Target, an acyl carrier protein from Actinomycetes: MIQESDVIKVLEQVLERELPDVDGGTRLLEELSLDSTAVLEVLMAIEESLGVSFDPEDLEPQHLNSVSALTEFVRNQN

Starting nanobody: QVQLVESGGGLVQAEGSLRLSCLVSGDNFNPLAIGWYRQAPGKQREFVARINILGGIKYADSVRGRFTISKDNSKKTLYLQMGSLQPEDTAVYYCRLEGVGSYWGQGTQVTVSS

Modelled complex:
Amino acid sequence: MIQESDVIKVLEQVLERELPDVDGGTRLLEELSLDSTAVLEVLMAIEESLGVSFDPEDLEPQHLNSVSALTEFVRNQN
Amino acid sequence: QVQLVESGGGLVQAEGSLRLSCLVSGDNFNPLAIGWYRQAPGKQREFVARINILGGIKYADSVRGRFTISKDNSKKTLYLQMGSLQPEDTAVYYCRLEGVGSYWGQGTQVTVSS
Repeated sequence: MIQESDVIKVLEQVLERELPDVDGGTRLLEELSLDSTAVLEVLMAIEESLGVSFDPEDLEPQHLNSVSALTEFVRNQN
Repeated sequence: QVQLVESGGGLVQAEGSLRLSCLVSGDNFNPLAIGWYRQAPGKQREFVARINILGGIKYADSVRGRFTISKDNSKKTLYLQMGSLQPEDTAVYYCRLEGVGSYWGQGTQVTVSS
């Protein structure tokens, strides 16, 4: 089962830094300052690193609100 | 800084068609999501249609098959083609863009007469 820690490791890879204070409640845009390009890079890295194939029609804005929301979305993809 | 300007609203008879436009000014026109919402008198604002960052499109059940959302990246413009309009579609229609922040346009009135 994909964990929040797995998603955080992908975030660290894309941002090229450690994120020791990030947890499930951390907001992706406001606290990690991700722009649209970085969000797309994170989504692509999740597919590659965690072996998930996203259905584009399933993605909704609230899935990108926090680490927890993104992790839950990732868990629901096949 | 992003600004959204809707246009194309107006008065149309039932079964008619209307095309709404939303011009996005500011930075890169590649948001996390961009779409349309509407608010009828006395009701809460409701989702109509959205295109997300992965290119996925969703419609509210009440408009599926009648409305088509699209965008033209070169013109930084989002469209909503509305067909088979009914009086229940009467509302102020808002463009919304999700990026680093959430932005709304001022809205454009659509009135469908019977």

The site is a largely helical surface where hydrophobic residues, including L29, V39, L40, L43, P61 and L64, lie beside a loop bearing the acidic E60. Numbering runs sequentially along each chain, without an antibody scheme. All structures and binding effects here are computed, not measured.

At the start, binder L32 in CDR1 rests on target L29 and L64, and E98 in CDR3 on target P61. In CDR2, I53 and L54 cover hydrophobic surface, N52 hydrogen-bonds to the target backbone, and R50 and K58 form salt bridges with target E60. Each mutant is compared with its parent, the best design so far.

## Mutant 1

L32Y+I57V is expected to reduce affinity. No reliable pose emerges. In the parent, binder L32 lies against target L29 and L64, while binder I57 only grazes target E57. Tyrosine may be too bulky for the leucine patch, but the two changes cannot be separated.

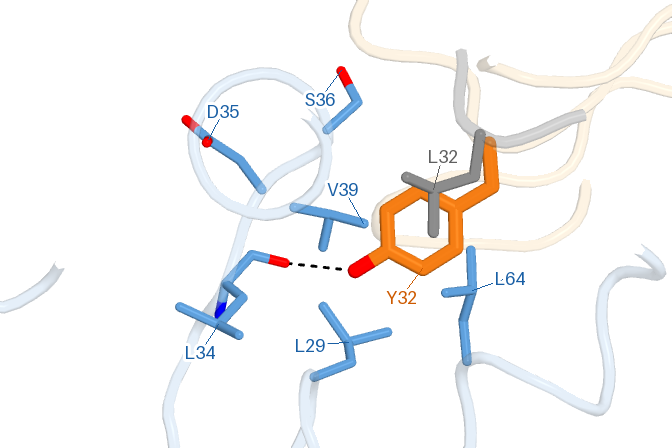
L32Y near target L29 and L64, with the old side chain gray, the new one orange and target residues blue. Each close-up shows one of several predicted models, with close polar atoms joined by dashes; the text counts only contacts that most of the models share.

## Mutant 2

N30D+G56A is a predicted gain and becomes the parent. Binder N30 hardly reached target S36, whereas D30 packs against it and hydrogen-bonds to its side chain and backbone, a natural role for a carboxylate. In CDR2, A56 adds a methyl against target P56 and E57, while binder N52 stops packing on target L59. Either change could be responsible.

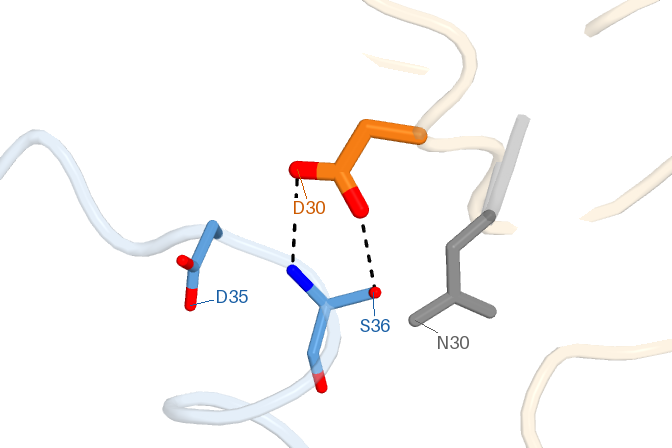
N30D beside target D35 and S36, with the old binder laid onto the new pose.

## Mutant 3

A56I comes out behind in the prediction. Binder I56 touches the same target residues as alanine did, P56 and E57. The larger side chain finds no new partner, and its branching may sit poorly in this CDR2 turn.

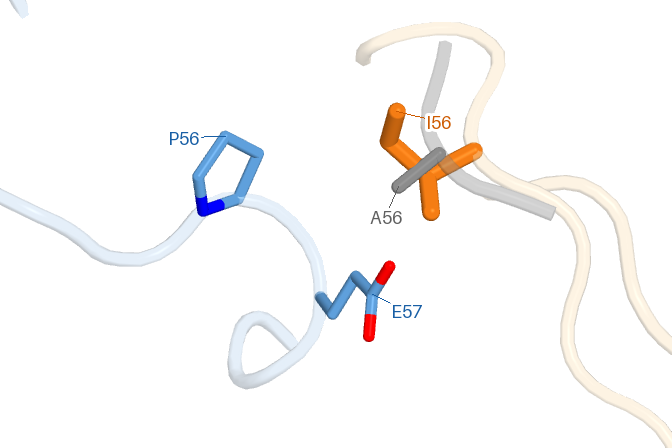
A56I beside target P56 and E57.

## Mutant 4

L32I is expected to enhance affinity and is carried forward. Binder I32 keeps the contacts with target L29 and L64 and also reaches target P61. Since the two side chains are equal in size and both nonpolar, the advantage probably lies in shape.

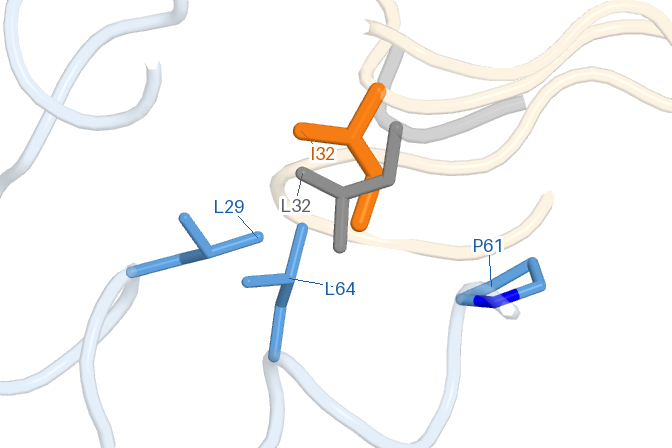
L32I among target L29, P61 and L64.

## Mutant 5

For R50K, the result is a predicted loss. In this parent, binder R50 packs on target P61 without its original salt bridge. Lysine restores the link to target E60, and binder K58 gains a hydrogen bond to the backbone of target E57. However, binder A33 leaves target P61 and binder V100 leaves target L29. The lost packing may outweigh the polar additions.

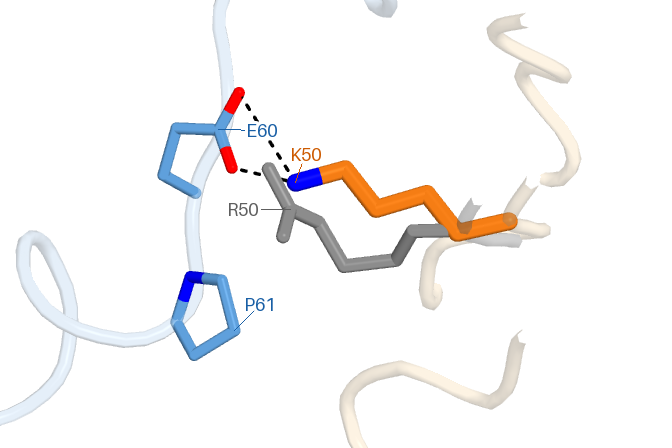
R50K near target E60 and P61.

## Mutant 6

G99L is expected to hurt binding. In CDR3, leucine only brushes target L29, as glycine did, although binder V100 picks up target E30. The leucine may cost the loop flexibility without burying useful surface in return.

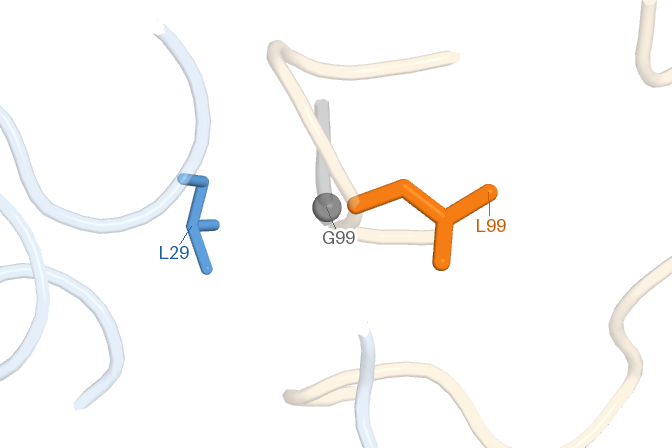
G99L near target L29.

## Mutant 7

D30W+P31I+I32T+I53L falls far behind in the prediction. The model cannot place it with confidence. Tryptophan removes the carboxylate that bonded to target S36, and threonine brings a hydroxyl to the nonpolar patch of target L29, P61 and L64. Binder I53, which covered target S36, V39 and L40, changes shape, while binder P31 had little contact to lose. No single change can be blamed.

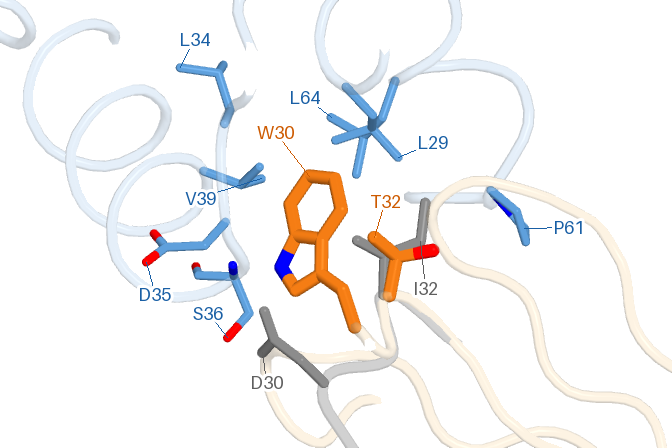
D30W and I32T near target L29, S36, P61 and L64, with the mutant laid onto the parent's pose.

## Mutant 8

A33E comes out ahead in the prediction and is kept. Binder E33 packs on target P61, as alanine did. Binder R50 leaves that proline, and binder D30 is no longer close to the like charge of target D35. That relief may contribute, but the contacts do not clearly explain why glutamate is favored.

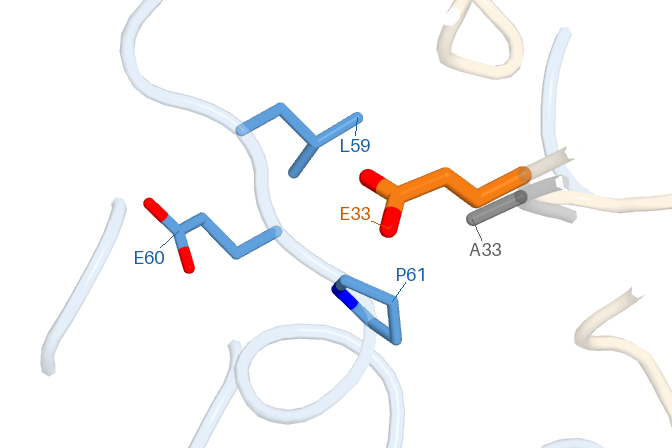
A33E beside target L59, E60 and P61.

## Mutant 9

P31A+A56G+G99Y+G101R is expected to help, and all four changes pass to the new parent. Binder Y99 packs on target L29 and hydrogen-bonds to the backbone of target L34, neither of which leucine achieved. Binder A31 still only skims target S36, R101 has no lasting contact, and the return to G56 gives up packing on target P56 and E57.

Binder R50 regains its salt bridge with target E60, while binder D30 and E33 now lie near the like charges of target D35 and E60, respectively. Tyrosine is a plausible source of the gain, but it is not tested alone.

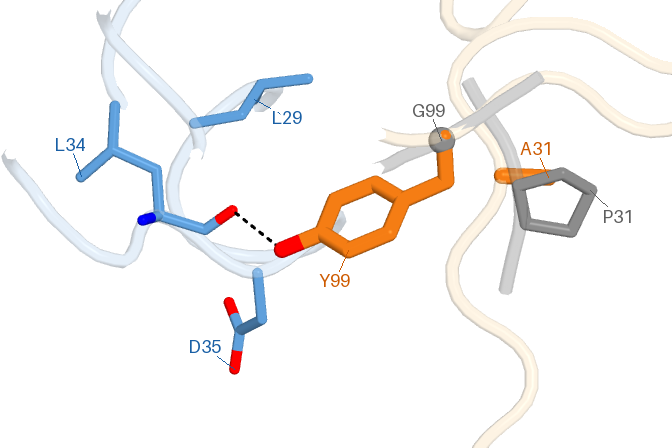
G99Y and P31A with target L29, L34 and D35.

## Mutant 10

I32R brings a large predicted loss. Arginine still lies on target L29, P61 and L64, and even hydrogen-bonds to target N65 and the P61 backbone. Meanwhile, binder D30 loses its packing on target D35 and its bond to the backbone of target S36. A long, charged side chain on this nonpolar patch probably pays for shedding water and unsettles CDR1.

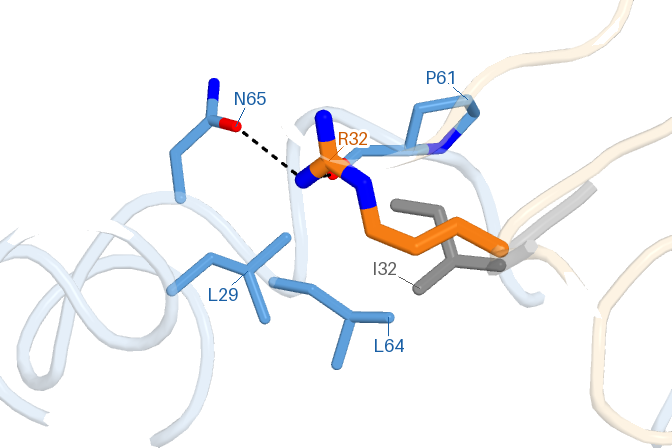
I32R among target L29, P61, L64 and N65.

## Mutant 11

I57Y+E98K is expected to reduce affinity sharply. No dependable pose is found. Binder I57 had only marginal contact with target E57, and binder E98 rested on target P61. A positive charge might seem suited to an acidic target, but either the charge reversal or the added ring could be disruptive.

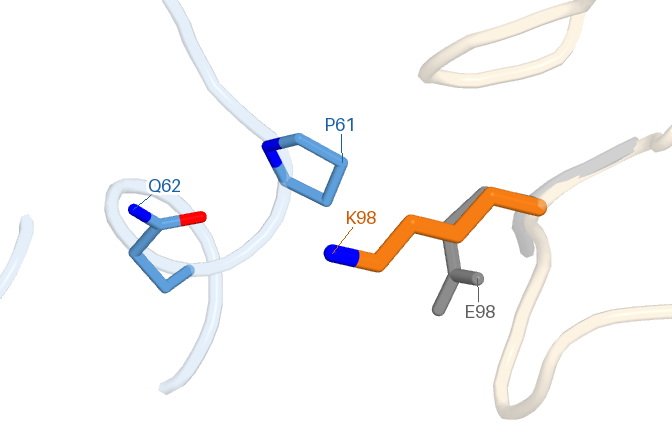
E98K near target P61 and Q62, with the mutant laid onto the parent's pose.

## Mutant 12

K58Q comes out far behind in the prediction. Binder K58 formed a salt bridge with target E60, and with neutral glutamine the complex has no well-defined pose. As the only change, this suggests that the charge pair anchors CDR2.

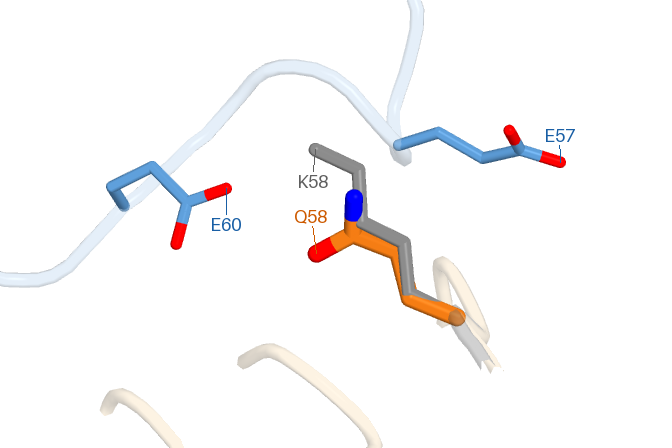
K58Q near target E57 and E60, with the mutant laid onto the parent's pose.

## Mutant 13

D30S+E33L is a predicted loss. Binder S30 retains packing on target D35 and S36 and the bond to the S36 backbone, but loses the bond to its side chain. Binder L33 still meets target P61. Removing the like-charge pairings with target D35 and E60 is evidently not enough to compensate, though the cost cannot be assigned to either change.

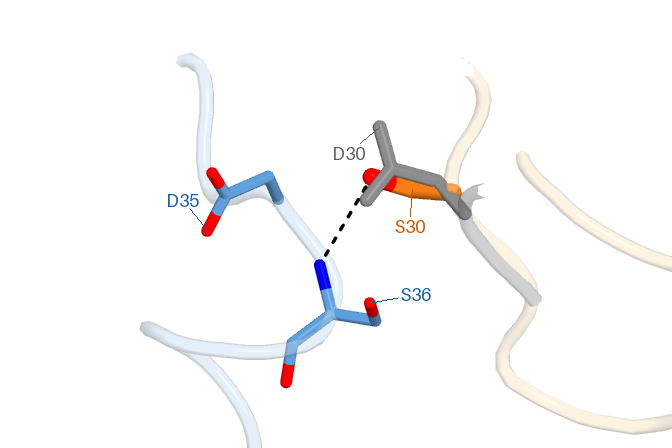
D30S beside target D35 and S36.

## Mutant 14

R50H is expected to weaken binding. Binder R50 now pairs with target E60 and hydrogen-bonds to the backbone of target E57 and L59. Histidine, shorter and mostly neutral, holds no steady contact. That probably outweighs a new contact between binder I32 and target V39, and the easing of repulsion between binder E33 and target E60.

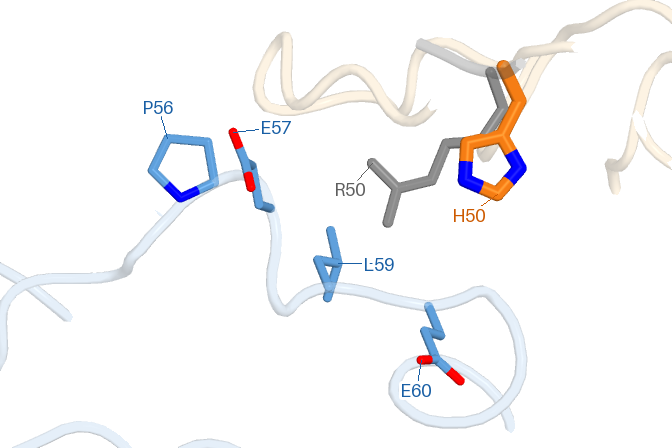
R50H near target E57, L59 and E60.

## Mutant 15

With E33S, the design comes out behind in the prediction. Serine keeps the contact with target P61 and removes the like charge beside target E60. Binder I32 gains target V39, and binder Y99 bonds to the backbone of target D35, but packing is lost between binder D30 and target D35, and between binder L54 and target F54. Glutamate again outranks a small side chain, perhaps through an indirect effect on loop placement.

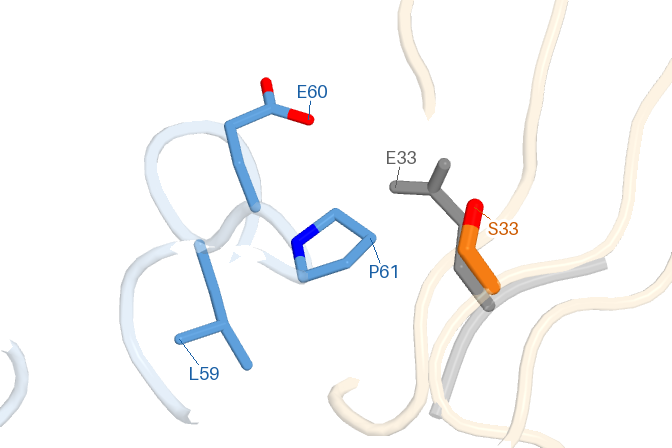
E33S beside target L59, E60 and P61.

## Mutant 16

G56D+I57L+K58N+Y99G is expected to hurt greatly. Binder D56 packs on target P56 and E57 but brings its charge close to that glutamate. Binder L57 and N58 make no stable contact, so the salt bridge from position 58 is gone. Binder G99 surrenders tyrosine's hold on target L29 and L34, and binder D30, R50 and L54 each lose a contact too. The outcome agrees with K58Q, although several changes may share the cost.

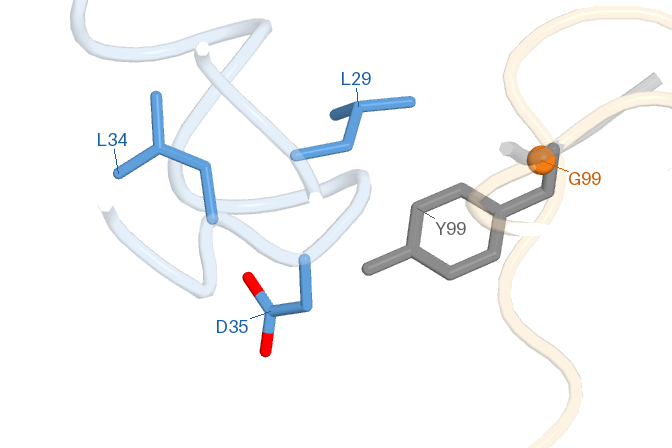
Y99G near target L29, L34 and D35.

## Mutant 17

K58R leaves predicted affinity about the same, and the parent stays. Arginine preserves the salt bridge with target E60, adds one with target D58, and packs on target E57 while bonding to its backbone. The positive charge seems to matter more than these extra contacts.

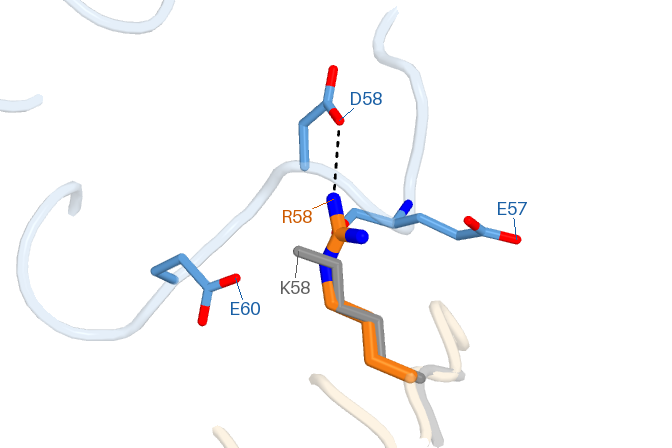
K58R with target E57, D58 and E60.

## Mutant 18

N52H is a large predicted loss. Binder N52 hydrogen-bonds to the backbone of target P56 and L59, whereas the histidine mutant cannot be positioned reliably. The ring probably cannot reproduce the geometry of the small amide.

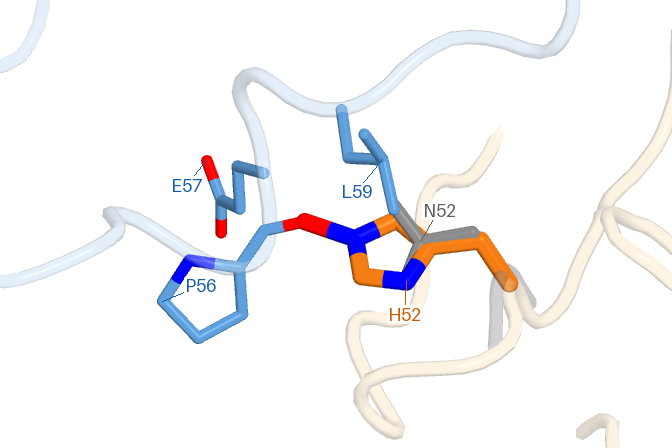
N52H near target P56, E57 and L59, in close-up.

## The resulting design

Mutant 9 is the best overall, far ahead of the start in the prediction and with a confidently modelled interface. It carries N30D+P31A+L32I+A33E+G99Y+G101R.

Final sequence: QVQLVESGGGLVQAEGSLRLSCLVSGDNFDAIEIGWYRQAPGKQREFVARINILGGIKYADSVRGRFTISKDNSKKTLYLQMGSLQPEDTAVYYCRLEYVRSYWGQGTQVTVSS

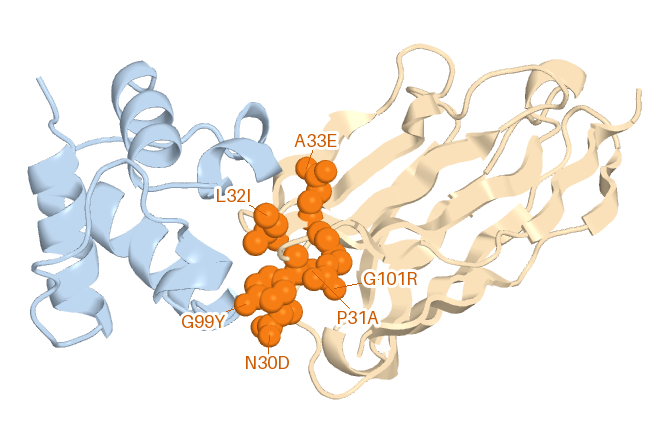
The whole final complex, with the target pale blue, the binder pale orange and side chains that differ from the start as orange spheres.

## What the target wants

The predictions favor close nonpolar packing flanked by well-placed polar groups. Isoleucine suits binder position 32, against target L29, P61 and L64. Binder I53 and L54 cover the surface around target V39, L40 and L43, though neither is varied alone. Binder Y99 and V100 add cover on target L29, and E98 rests on target P61.

Along the target's acidic loop, the predictions favor arginine at binder position 50, lysine or arginine at 58, and asparagine at 52 to bond to the backbone. Aspartate at binder position 30 pairs well with target S36, although, like Y99, it is supported only in combination. Glutamate is preferred at binder position 33 despite nearby target E60, for reasons the contacts leave unclear.

The predictions argue against arginine at binder position 32, histidine at 50 or 52, a neutral side chain at 58, isoleucine at 56 and leucine at 99. Extra hydrogen bonds or salt bridges are not expected to help when they come at the expense of the existing fit.